Scientist: The target is the chi subunit of DNA polymerase III from Sphingomonadaceae, and the binder is a 93-residue miniprotein.

Target sequence: MRVDFYQLSSDTAEVAIRKIATKACEKGERMLVVSADDAQLMRIDEALWAVEGSFLAHGPAGGPHQDRQPILLSDRTDPANGARLIALADGVWRDEALGFDRALLMFDEATVEAARVTWRGLDTAEGVERAYWRQDGGKWIKAA

Starting binder: MPELSKEDEEFLKKLEEELEKAKKEKPEKPEAVDIKKPGVLVKISPKGDEIMLKFGPAASDELKERALKIIEKYGYEVEELSKGRVFAYRKDR

Here is the predicted structure of the unmutated complex.
Amino acid sequence: MRVDFYQLSSDTAEVAIRKIATKACEKGERMLVVSADDAQLMRIDEALWAVEGSFLAHGPAGGPHQDRQPILLSDRTDPANGARLIALADGVWRDEALGFDRALLMFDEATVEAARVTWRGLDTAEGVERAYWRQDGGKWIKAA
Amino acid sequence: MPELSKEDEEFLKKLEEELEKAKKEKPEKPEAVDIKKPGVLVKISPKGDEIMLKFGPAASDELKERALKIIEKYGYEVEELSKGRVFAYRKDR
């Protein structure tokens, strides 16, 4: 499985997640988006709605048809929609993410030290690949 | 009883027109359809079997009721996902 560490700079977590969700939907891949911050989940909801001409179907965990939503918004790590891709939008690492095919940790200046601890802790994790991404000119580039 | 605005009636007419097209047409290159006005955004899936609706404060209760009745008339099952967020689907795929 793979863990991608995304260092937020020009994009907010919500914008970065919208871009990732758009690509995942184009590939038919389901996504779980996790935050402990309800206000952030609402901003992500609004960001997904804002893409004109796209059908980025999404909904909250625990509601009706959660099992049908290609993008599930949750404060828990339960992939009730069958997602194999998890985005940790609030920059808080959750060990349950290692149960997915790919995990995205969206971190910023407030969460960078915790992200470094997580990065180092994954050195010995069997079957885990890591990548670190930053933005340059609005594009995500692999920096490690 | 509040009267629907001209913009509300035009929106409802457009919604019905797009649902009628989705019922009758099988486009070679299906695309999502957006229908919007202040306070309301409707997205119809490329296959026409799913609808997402977002209602904001500018949408009257009458507009919401009328839009959902039109959608149900076309055979969709309607579910409220959260306040002002509605998902509708058809079982004909």

Where do they meet?

Colleague: The target offers a helix bearing Asp45, Glu46, Trp49 and Ala50, a loop from Val51 to Ala57, and a stretch from His58 to Gln69. The binder lays its strands and loops across them. All structures and binding outcomes here are computational estimates, and none has been measured.

Scientist: The first round is Lys54Pro. The binder's Lys54 forms a salt bridge with the target's Glu46 and rests against its Trp49. Is the interaction likely to be reinforced?

Colleague: No, likely undermined, and badly. No reliable bound arrangement emerges. Proline removes the positive charge and a backbone NH, so it probably costs the salt bridge and disrupts the strand.

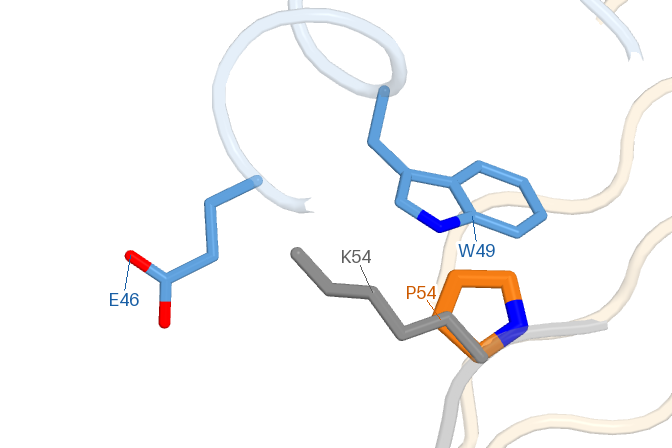
Lys54Pro beside target Glu46 and Trp49, with the old side chain gray, the new one orange and target residues blue. Here and below, any dashes link polar atoms that lie close in one sampled model; only those that persist from model to model count as bonds in the text.

Scientist: Say we make Leu41Asn/Leu81Asn. The binder's Leu41 leans on target Trp49, while Leu81 grazes target His58, Gly59 and Pro60. Gain, loss, or no real change?

Colleague: A large predicted loss, with no convincing placement of the binder. Small polar amides are probably poor substitutes for these hydrophobic strand residues, though either edit could be responsible.

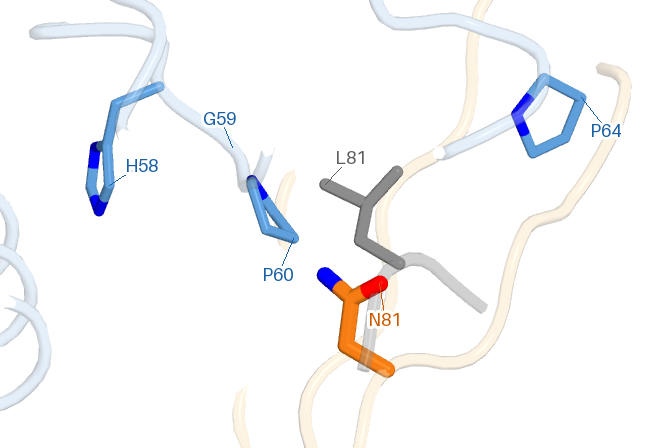
Leu81Asn near target His58, Gly59, Pro60 and Pro64.

Scientist: Next is Ser45Asn/Met52Asn. Both binder residues touch target Phe55, and Met52 also reaches Trp49, Leu56 and Ala57. Is this variant a poorer binder than the running best?

Colleague: Yes, it is predicted to be poorer. Asn45 has no stable partner, and Asn52 keeps only Phe55. The binder shifts, gaining contacts around target Ser54 but losing its hydrogen bond to Gly53 and salt bridge to Glu52. Losing methionine's hydrophobic reach may explain this, but the edits aren't separated.

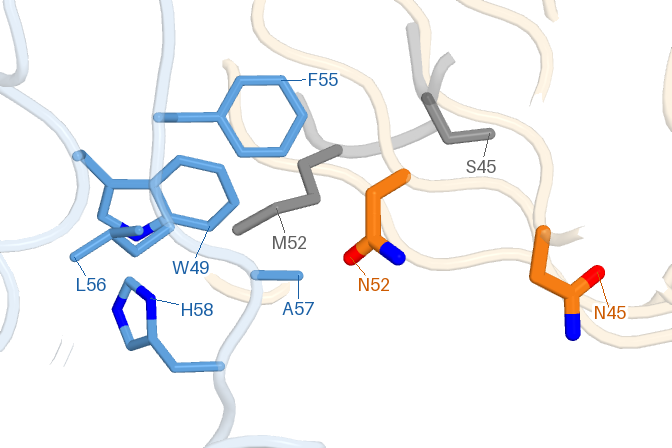
Met52Asn and Ser45Asn with target Trp49, Phe55, Leu56 and Ala57.

Scientist: Quick check on Pro46Val/Met52Phe. The binder's Pro46 sits against target Phe55, and Met52 spans Trp49, Phe55, Leu56 and Ala57. Gain, loss, or wash?

Colleague: A heavy loss in the prediction, and the binding geometry becomes uncertain. A rigid ring may not fit where methionine bends, or the binder's loop may need its proline.

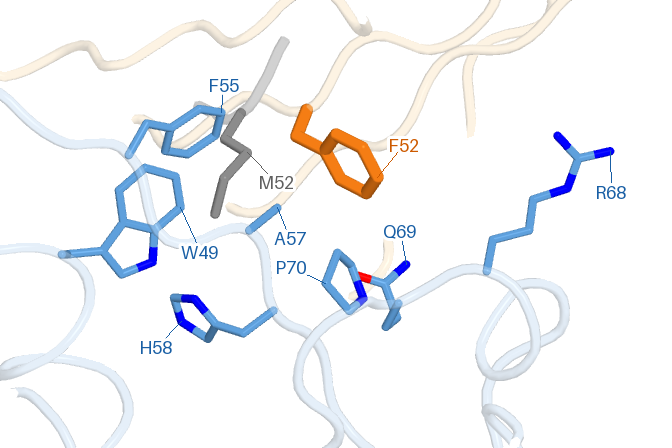
Met52Phe among target residues including Trp49, Phe55 and Ala57.

Scientist: Asp61, in the binder's second helix, has no lasting contact with the target. Is Asp61Pro likely to hurt the interaction?

Colleague: No, it probably stays about the same. Proline makes no lasting contact either, and the helix seems to tolerate it here. The starting design remains the running best.

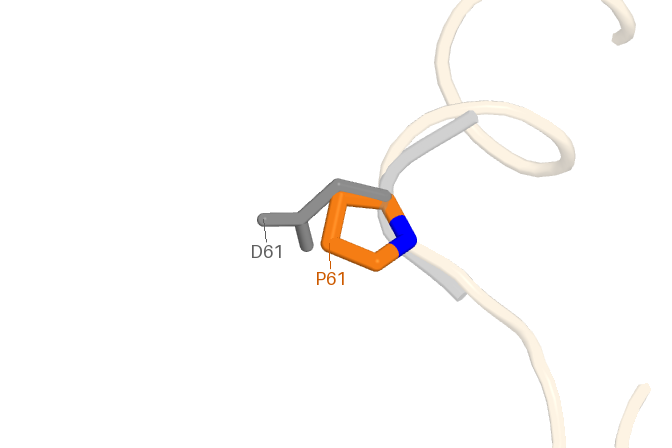
Asp61Pro, with no target residue close enough to show.

Scientist: The binder's Lys43 lies against target Trp49 and Phe55 and hydrogen-bonds to the backbone of Val51 and Ser54. Is Lys43Leu likely to reinforce the interaction?

Colleague: No, likely severely undermined, with no dependable complex. Leucine could offer hydrophobic contact, but it has nothing to donate to backbone carbonyls. That probably removes an anchor on the target's loop.

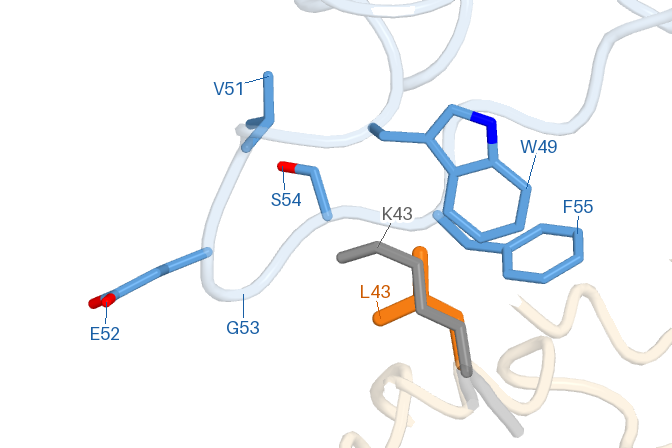
Lys43Leu beside target Trp49 and the Val51 to Phe55 loop.

Scientist: Say we put Lys43Gln in place of that same lysine, with its aromatic neighbors and backbone bonds. Gain, loss, or no real change?

Colleague: Another large predicted loss, again without a trustworthy bound structure. Glutamine can donate hydrogen bonds, but it is shorter and neutral. The site seems to need lysine's reach, its charge, or both.

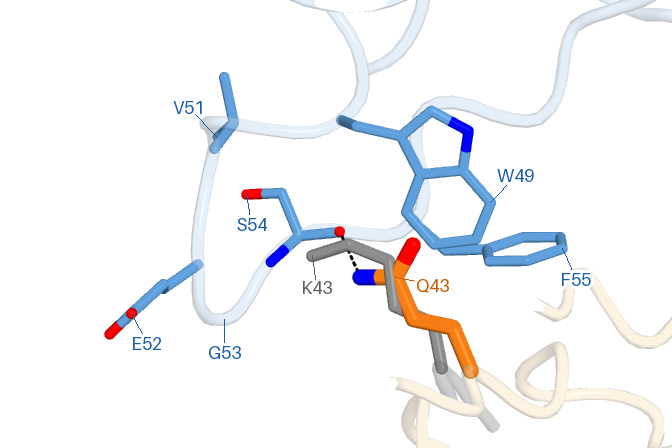
Lys43Gln beside target Trp49 and the Val51 to Phe55 loop.

Scientist: Glu31, in a binder loop, has no steady partner on the target. Is the Glu31Lys variant a poorer binder than the running best?

Colleague: No, it is predicted to be better, and it becomes the running best. Lys31 settles against target Gly53, and the binder's Ala32 gains a backbone-to-backbone hydrogen bond with that glycine, although Pro46 slips off target Phe55. Removing a negative charge near target Glu52 may let the loops draw together.

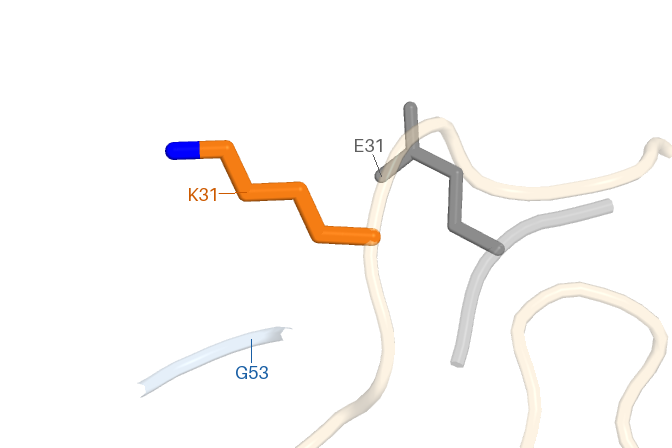
Glu31Lys next to target Gly53.

Scientist: Now Ile44Leu/Ser45Pro. The binder's Ile44 only brushes target Phe55, while Ser45 rests on it. Gain, loss, or wash?

Colleague: A large computed loss. Both positions keep those contacts, and the binder's Leu81 picks up target Pro60. But Lys31 leaves target Gly53, Ala32 loses its bond there, and Glu50 leaves target Phe55. A changed backbone shape may disturb the wider fit, though I can't assign that to one edit.

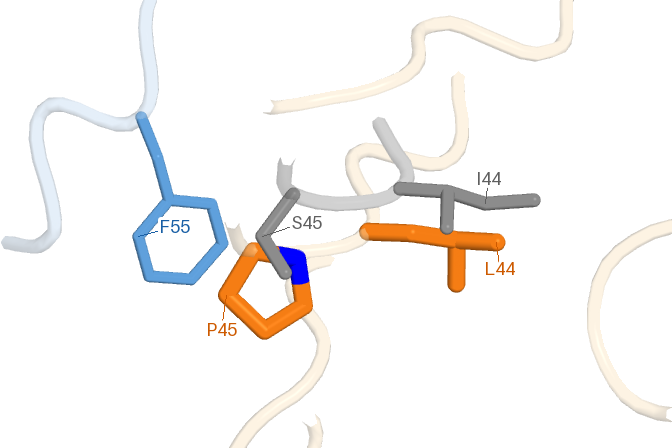
Ser45Pro and Ile44Leu near target Phe55.

Scientist: The binder's Ile51 and Leu53 make only glancing contact, with target Phe55 and Trp49 respectively. Is Ile51Pro/Leu53Phe likely to hurt?

Colleague: Yes, it likely hurts a great deal, leaving no credible docking. These residues flank Met52 and probably face the binder's core. A strand-breaking proline or a bulky ring could distort the surface presented to the target.

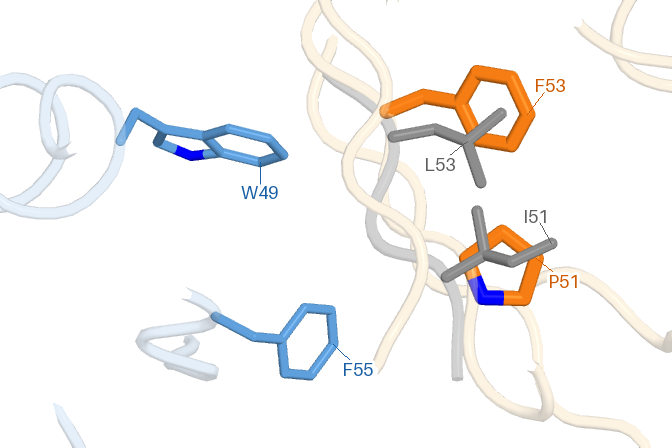
Leu53Phe and Ile51Pro with target Trp49 and Phe55.

Scientist: This round is Met52Leu alone. The binder's methionine touches target Trp49, Phe55, Leu56 and Ala57. Is the interaction likely to be reinforced?

Colleague: No, likely undermined by a wide margin. Leucine keeps Trp49, Phe55 and Ala57 but misses Leu56. Hydrophobicity alone seems insufficient. A long, flexible, unbranched chain may be what fits, which also agrees with the asparagine and phenylalanine variants.

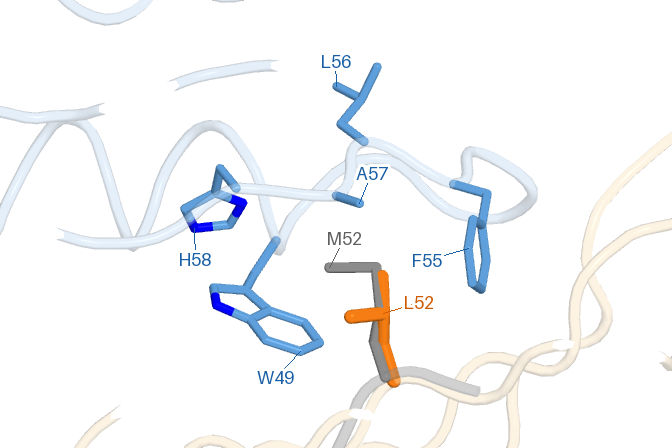
Met52Leu among target Trp49, Phe55, Leu56, Ala57 and His58.

Scientist: Say we make Asp61Pro/Leu81Ile. The binder's Asp61 is still clear of the target, and Leu81 now rests on target Gln69. Gain, loss, or no real change?

Colleague: A predicted gain, and both edits join Glu31Lys in the running best. Pro61 has no steady contact, while Ile81 skims target His58 to Pro60, Gly63 to His65, and Gln69. Asp61Pro alone was neutral earlier, which points toward isoleucine without proving it. Its branching suits a strand, but these light contacts don't explain the gain.

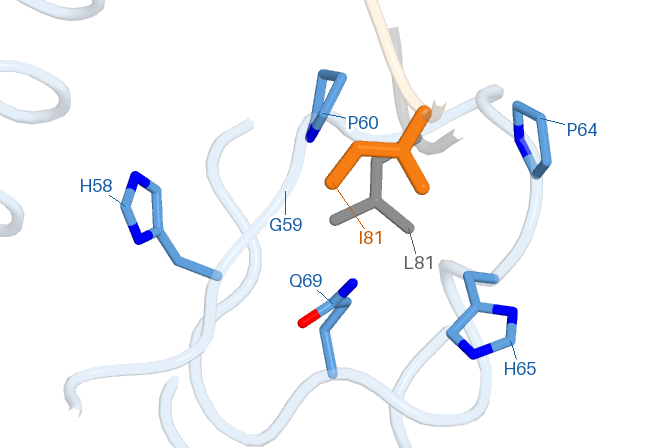
Leu81Ile near target His58, Gly59, Pro60, Pro64, His65 and Gln69.

Scientist: Next, Lys43Tyr/Phe87Thr. The binder's Lys43 holds the backbone of target Val51 and Ser54 while touching Trp49 and Phe55, and Phe87 meets target His65. Is this a poorer binder than the running best?

Colleague: Yes, far poorer in the prediction, with no well-defined complex. Losing the lysine's charged tip could suffice, given the earlier edits there, but shrinking Phe87 may contribute.

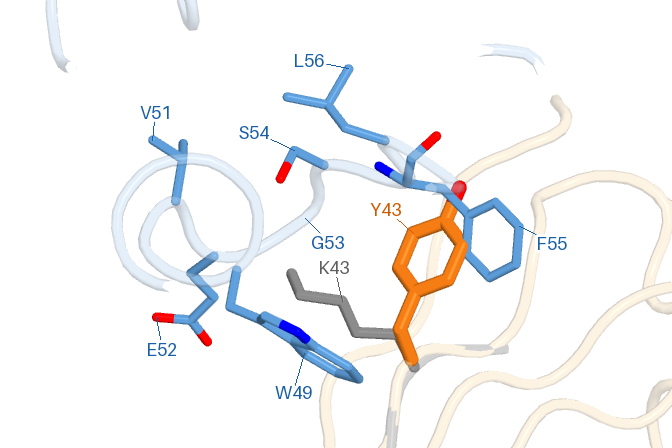
Lys43Tyr laid onto the earlier design's pose, beside target Trp49 and Val51 to Leu56.

Scientist: The binder's Glu50 lies against target Phe55. Is Glu50Asp a gain, a loss, or a wash?

Colleague: A predicted loss. Aspartate still touches Phe55, and the binder gains contact with target Ser54 and a salt bridge to Glu52. However, Lys31 and Ala32 lose their contact and backbone bond, respectively, with target Gly53, and Ala32 leaves Phe55. The charge is unchanged, so the shorter chain may alter how the target's loop sits.

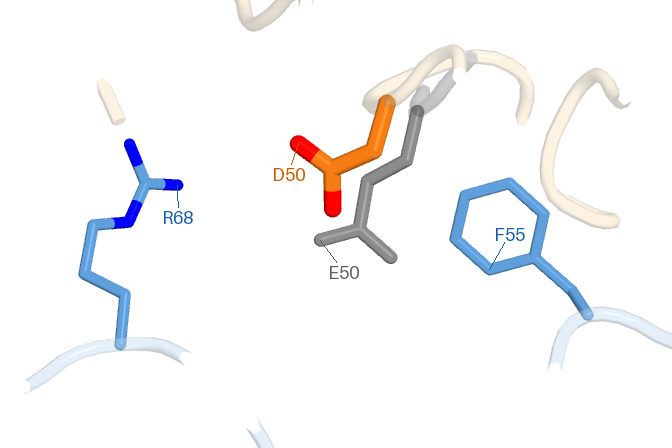
Glu50Asp with target Phe55 and Arg68.

Scientist: The binder's Asp34 touches target Glu52 and hydrogen-bonds to the backbone of Gly53. Is Asp34Thr likely to hurt?

Colleague: Yes, it likely hurts considerably. Threonine hardly reaches either residue, and the bond disappears. The binder's Met52 also leaves target Leu56, and Ser82 leaves Pro60. New contacts, including a salt bridge from binder Lys36 to target Glu52, don't compensate. Aspartate's carboxylate is probably well placed to accept a bond from the glycine's NH.

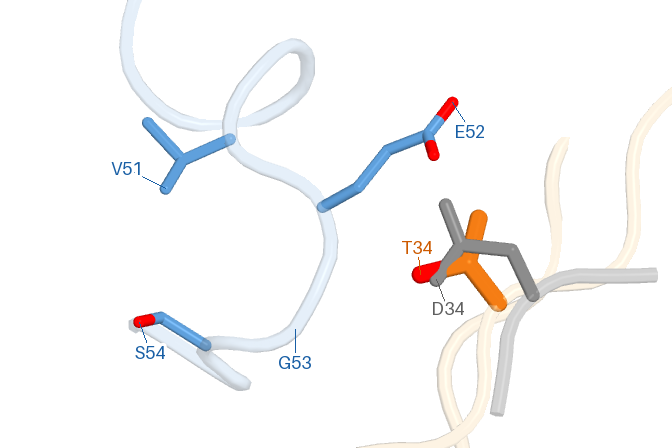
Asp34Thr beside target Val51, Glu52, Gly53 and Ser54.

Scientist: The binder's Leu41 rests on target Trp49. Is Leu41Trp likely to reinforce the interaction?

Colleague: Yes, likely reinforced, so it enters the running best. Trp41 keeps Trp49 and extends to target Ala50, while the binder's Lys36 now lies against target Glu52 and forms a salt bridge. The broad ring probably covers more of the helix's hydrophobic surface, which polar asparagine would do poorly.

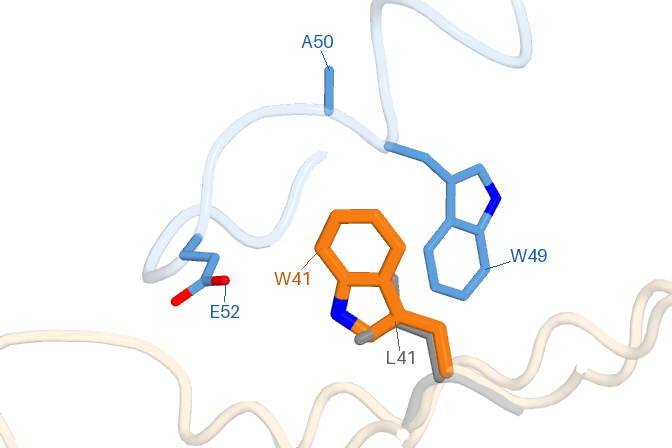
Leu41Trp with target Trp49, Ala50 and Glu52.

Scientist: Say we make Lys54Phe/Phe87Tyr. The binder's Lys54 pairs with target Glu46 and touches Trp49, while Phe87 now just grazes target Ala57 and Gln69. Gain, loss, or no real change?

Colleague: A large predicted loss. Phe54 keeps Trp49 but cannot form the salt bridge, and the binder's Arg85 loses its own bridge to Glu46. Tyr87 adds only a faint touch on target Arg68. Leaving Glu46 unpaired is a plausible cause, though the tyrosine may share responsibility.

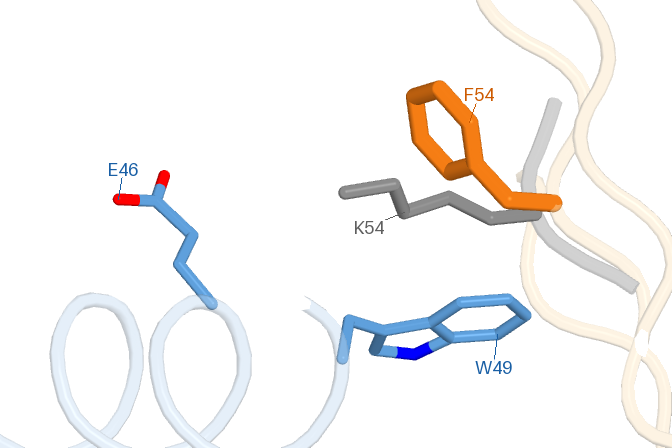
Lys54Phe beside target Glu46 and Trp49.

Scientist: The binder's Ala32 nestles against target Gly53 and Phe55, with a backbone hydrogen bond to Gly53. Is the Ala32Leu variant a poorer binder than the running best?

Colleague: Yes, it is expected to be much poorer. Leucine touches Gly53, Ser54 and Phe55, but the backbone bond is gone. Despite gains at target Trp49 and Pro64, the binder's Lys31 leaves Gly53, and Asp34 and Lys36 no longer lie against Glu52. The extra bulk probably wedges the loops apart.

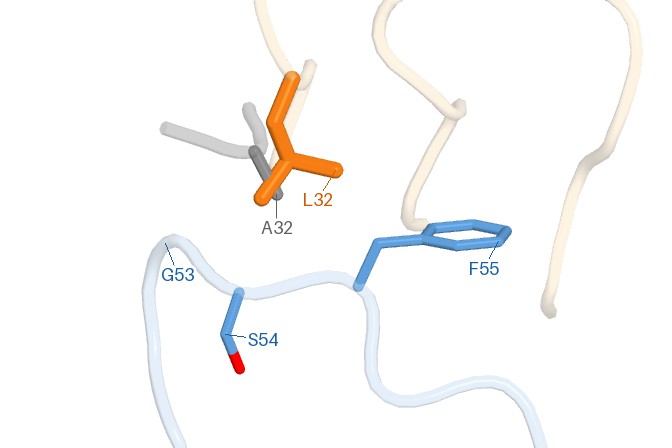
Ala32Leu against target Gly53, Ser54 and Phe55.

Scientist: Now Leu53Ile/Glu80Lys. The binder's Leu53 brushes target Trp49, and Glu80 brushes target Pro64. Gain, loss, or wash?

Colleague: A wash in the prediction, so neither edit is kept. Both contacts stay marginal. Isoleucine probably preserves the hydrophobic core, and position 80 seems too peripheral for its charge to matter much.

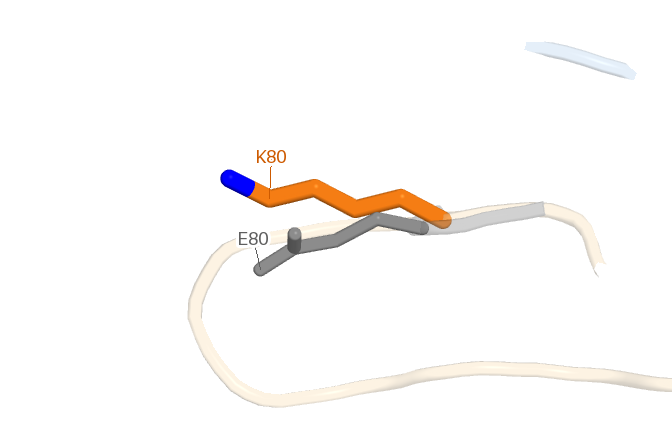
Glu80Lys, with no target residue near enough to draw.

Scientist: Which design is best overall?

Colleague: The one carrying Glu31Lys/Leu41Trp/Asp61Pro/Leu81Ile. It is predicted to bind far better than the start, with a confidently modelled interface.

Final binder: MPELSKEDEEFLKKLEEELEKAKKEKPEKPKAVDIKKPGVWVKISPKGDEIMLKFGPAASPELKERALKIIEKYGYEVEEISKGRVFAYRKDR

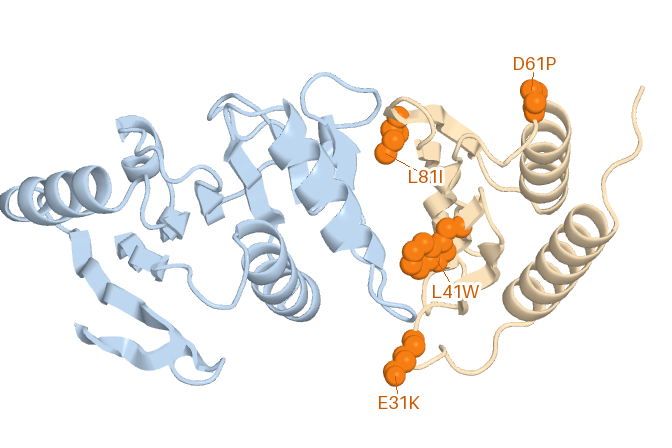
The final complex, with the target pale blue, the binder pale orange and side chains that differ from the start as orange spheres.

Scientist: What does this target want from a binder?

Colleague: The predictions favor close cover of the target's Trp49 and Phe55. On the binder, that means flexible methionine at 52, broad tryptophan at 41 reaching target Ala50, and lysine at 43, whose stem meets both rings while its tip binds the loop backbone.

Around target Glu52 and Gly53, they favor binder lysines at 31 and 36, small alanine at 32 and aspartate at 34. The target's acidic Asp45 and Glu46 suit positive partners, supplied by binder Arg85 and Lys54. Glutamate is preferred over aspartate at binder position 50, and isoleucine at 81, more tentatively, over leucine.

They argue against replacing the binder's Lys43 or Met52, adding bulk at 32, removing the positive charge at 54, or putting proline in the contacting strands. Even conservative edits can be costly in these predictions when they disturb the close fit against the target's loop.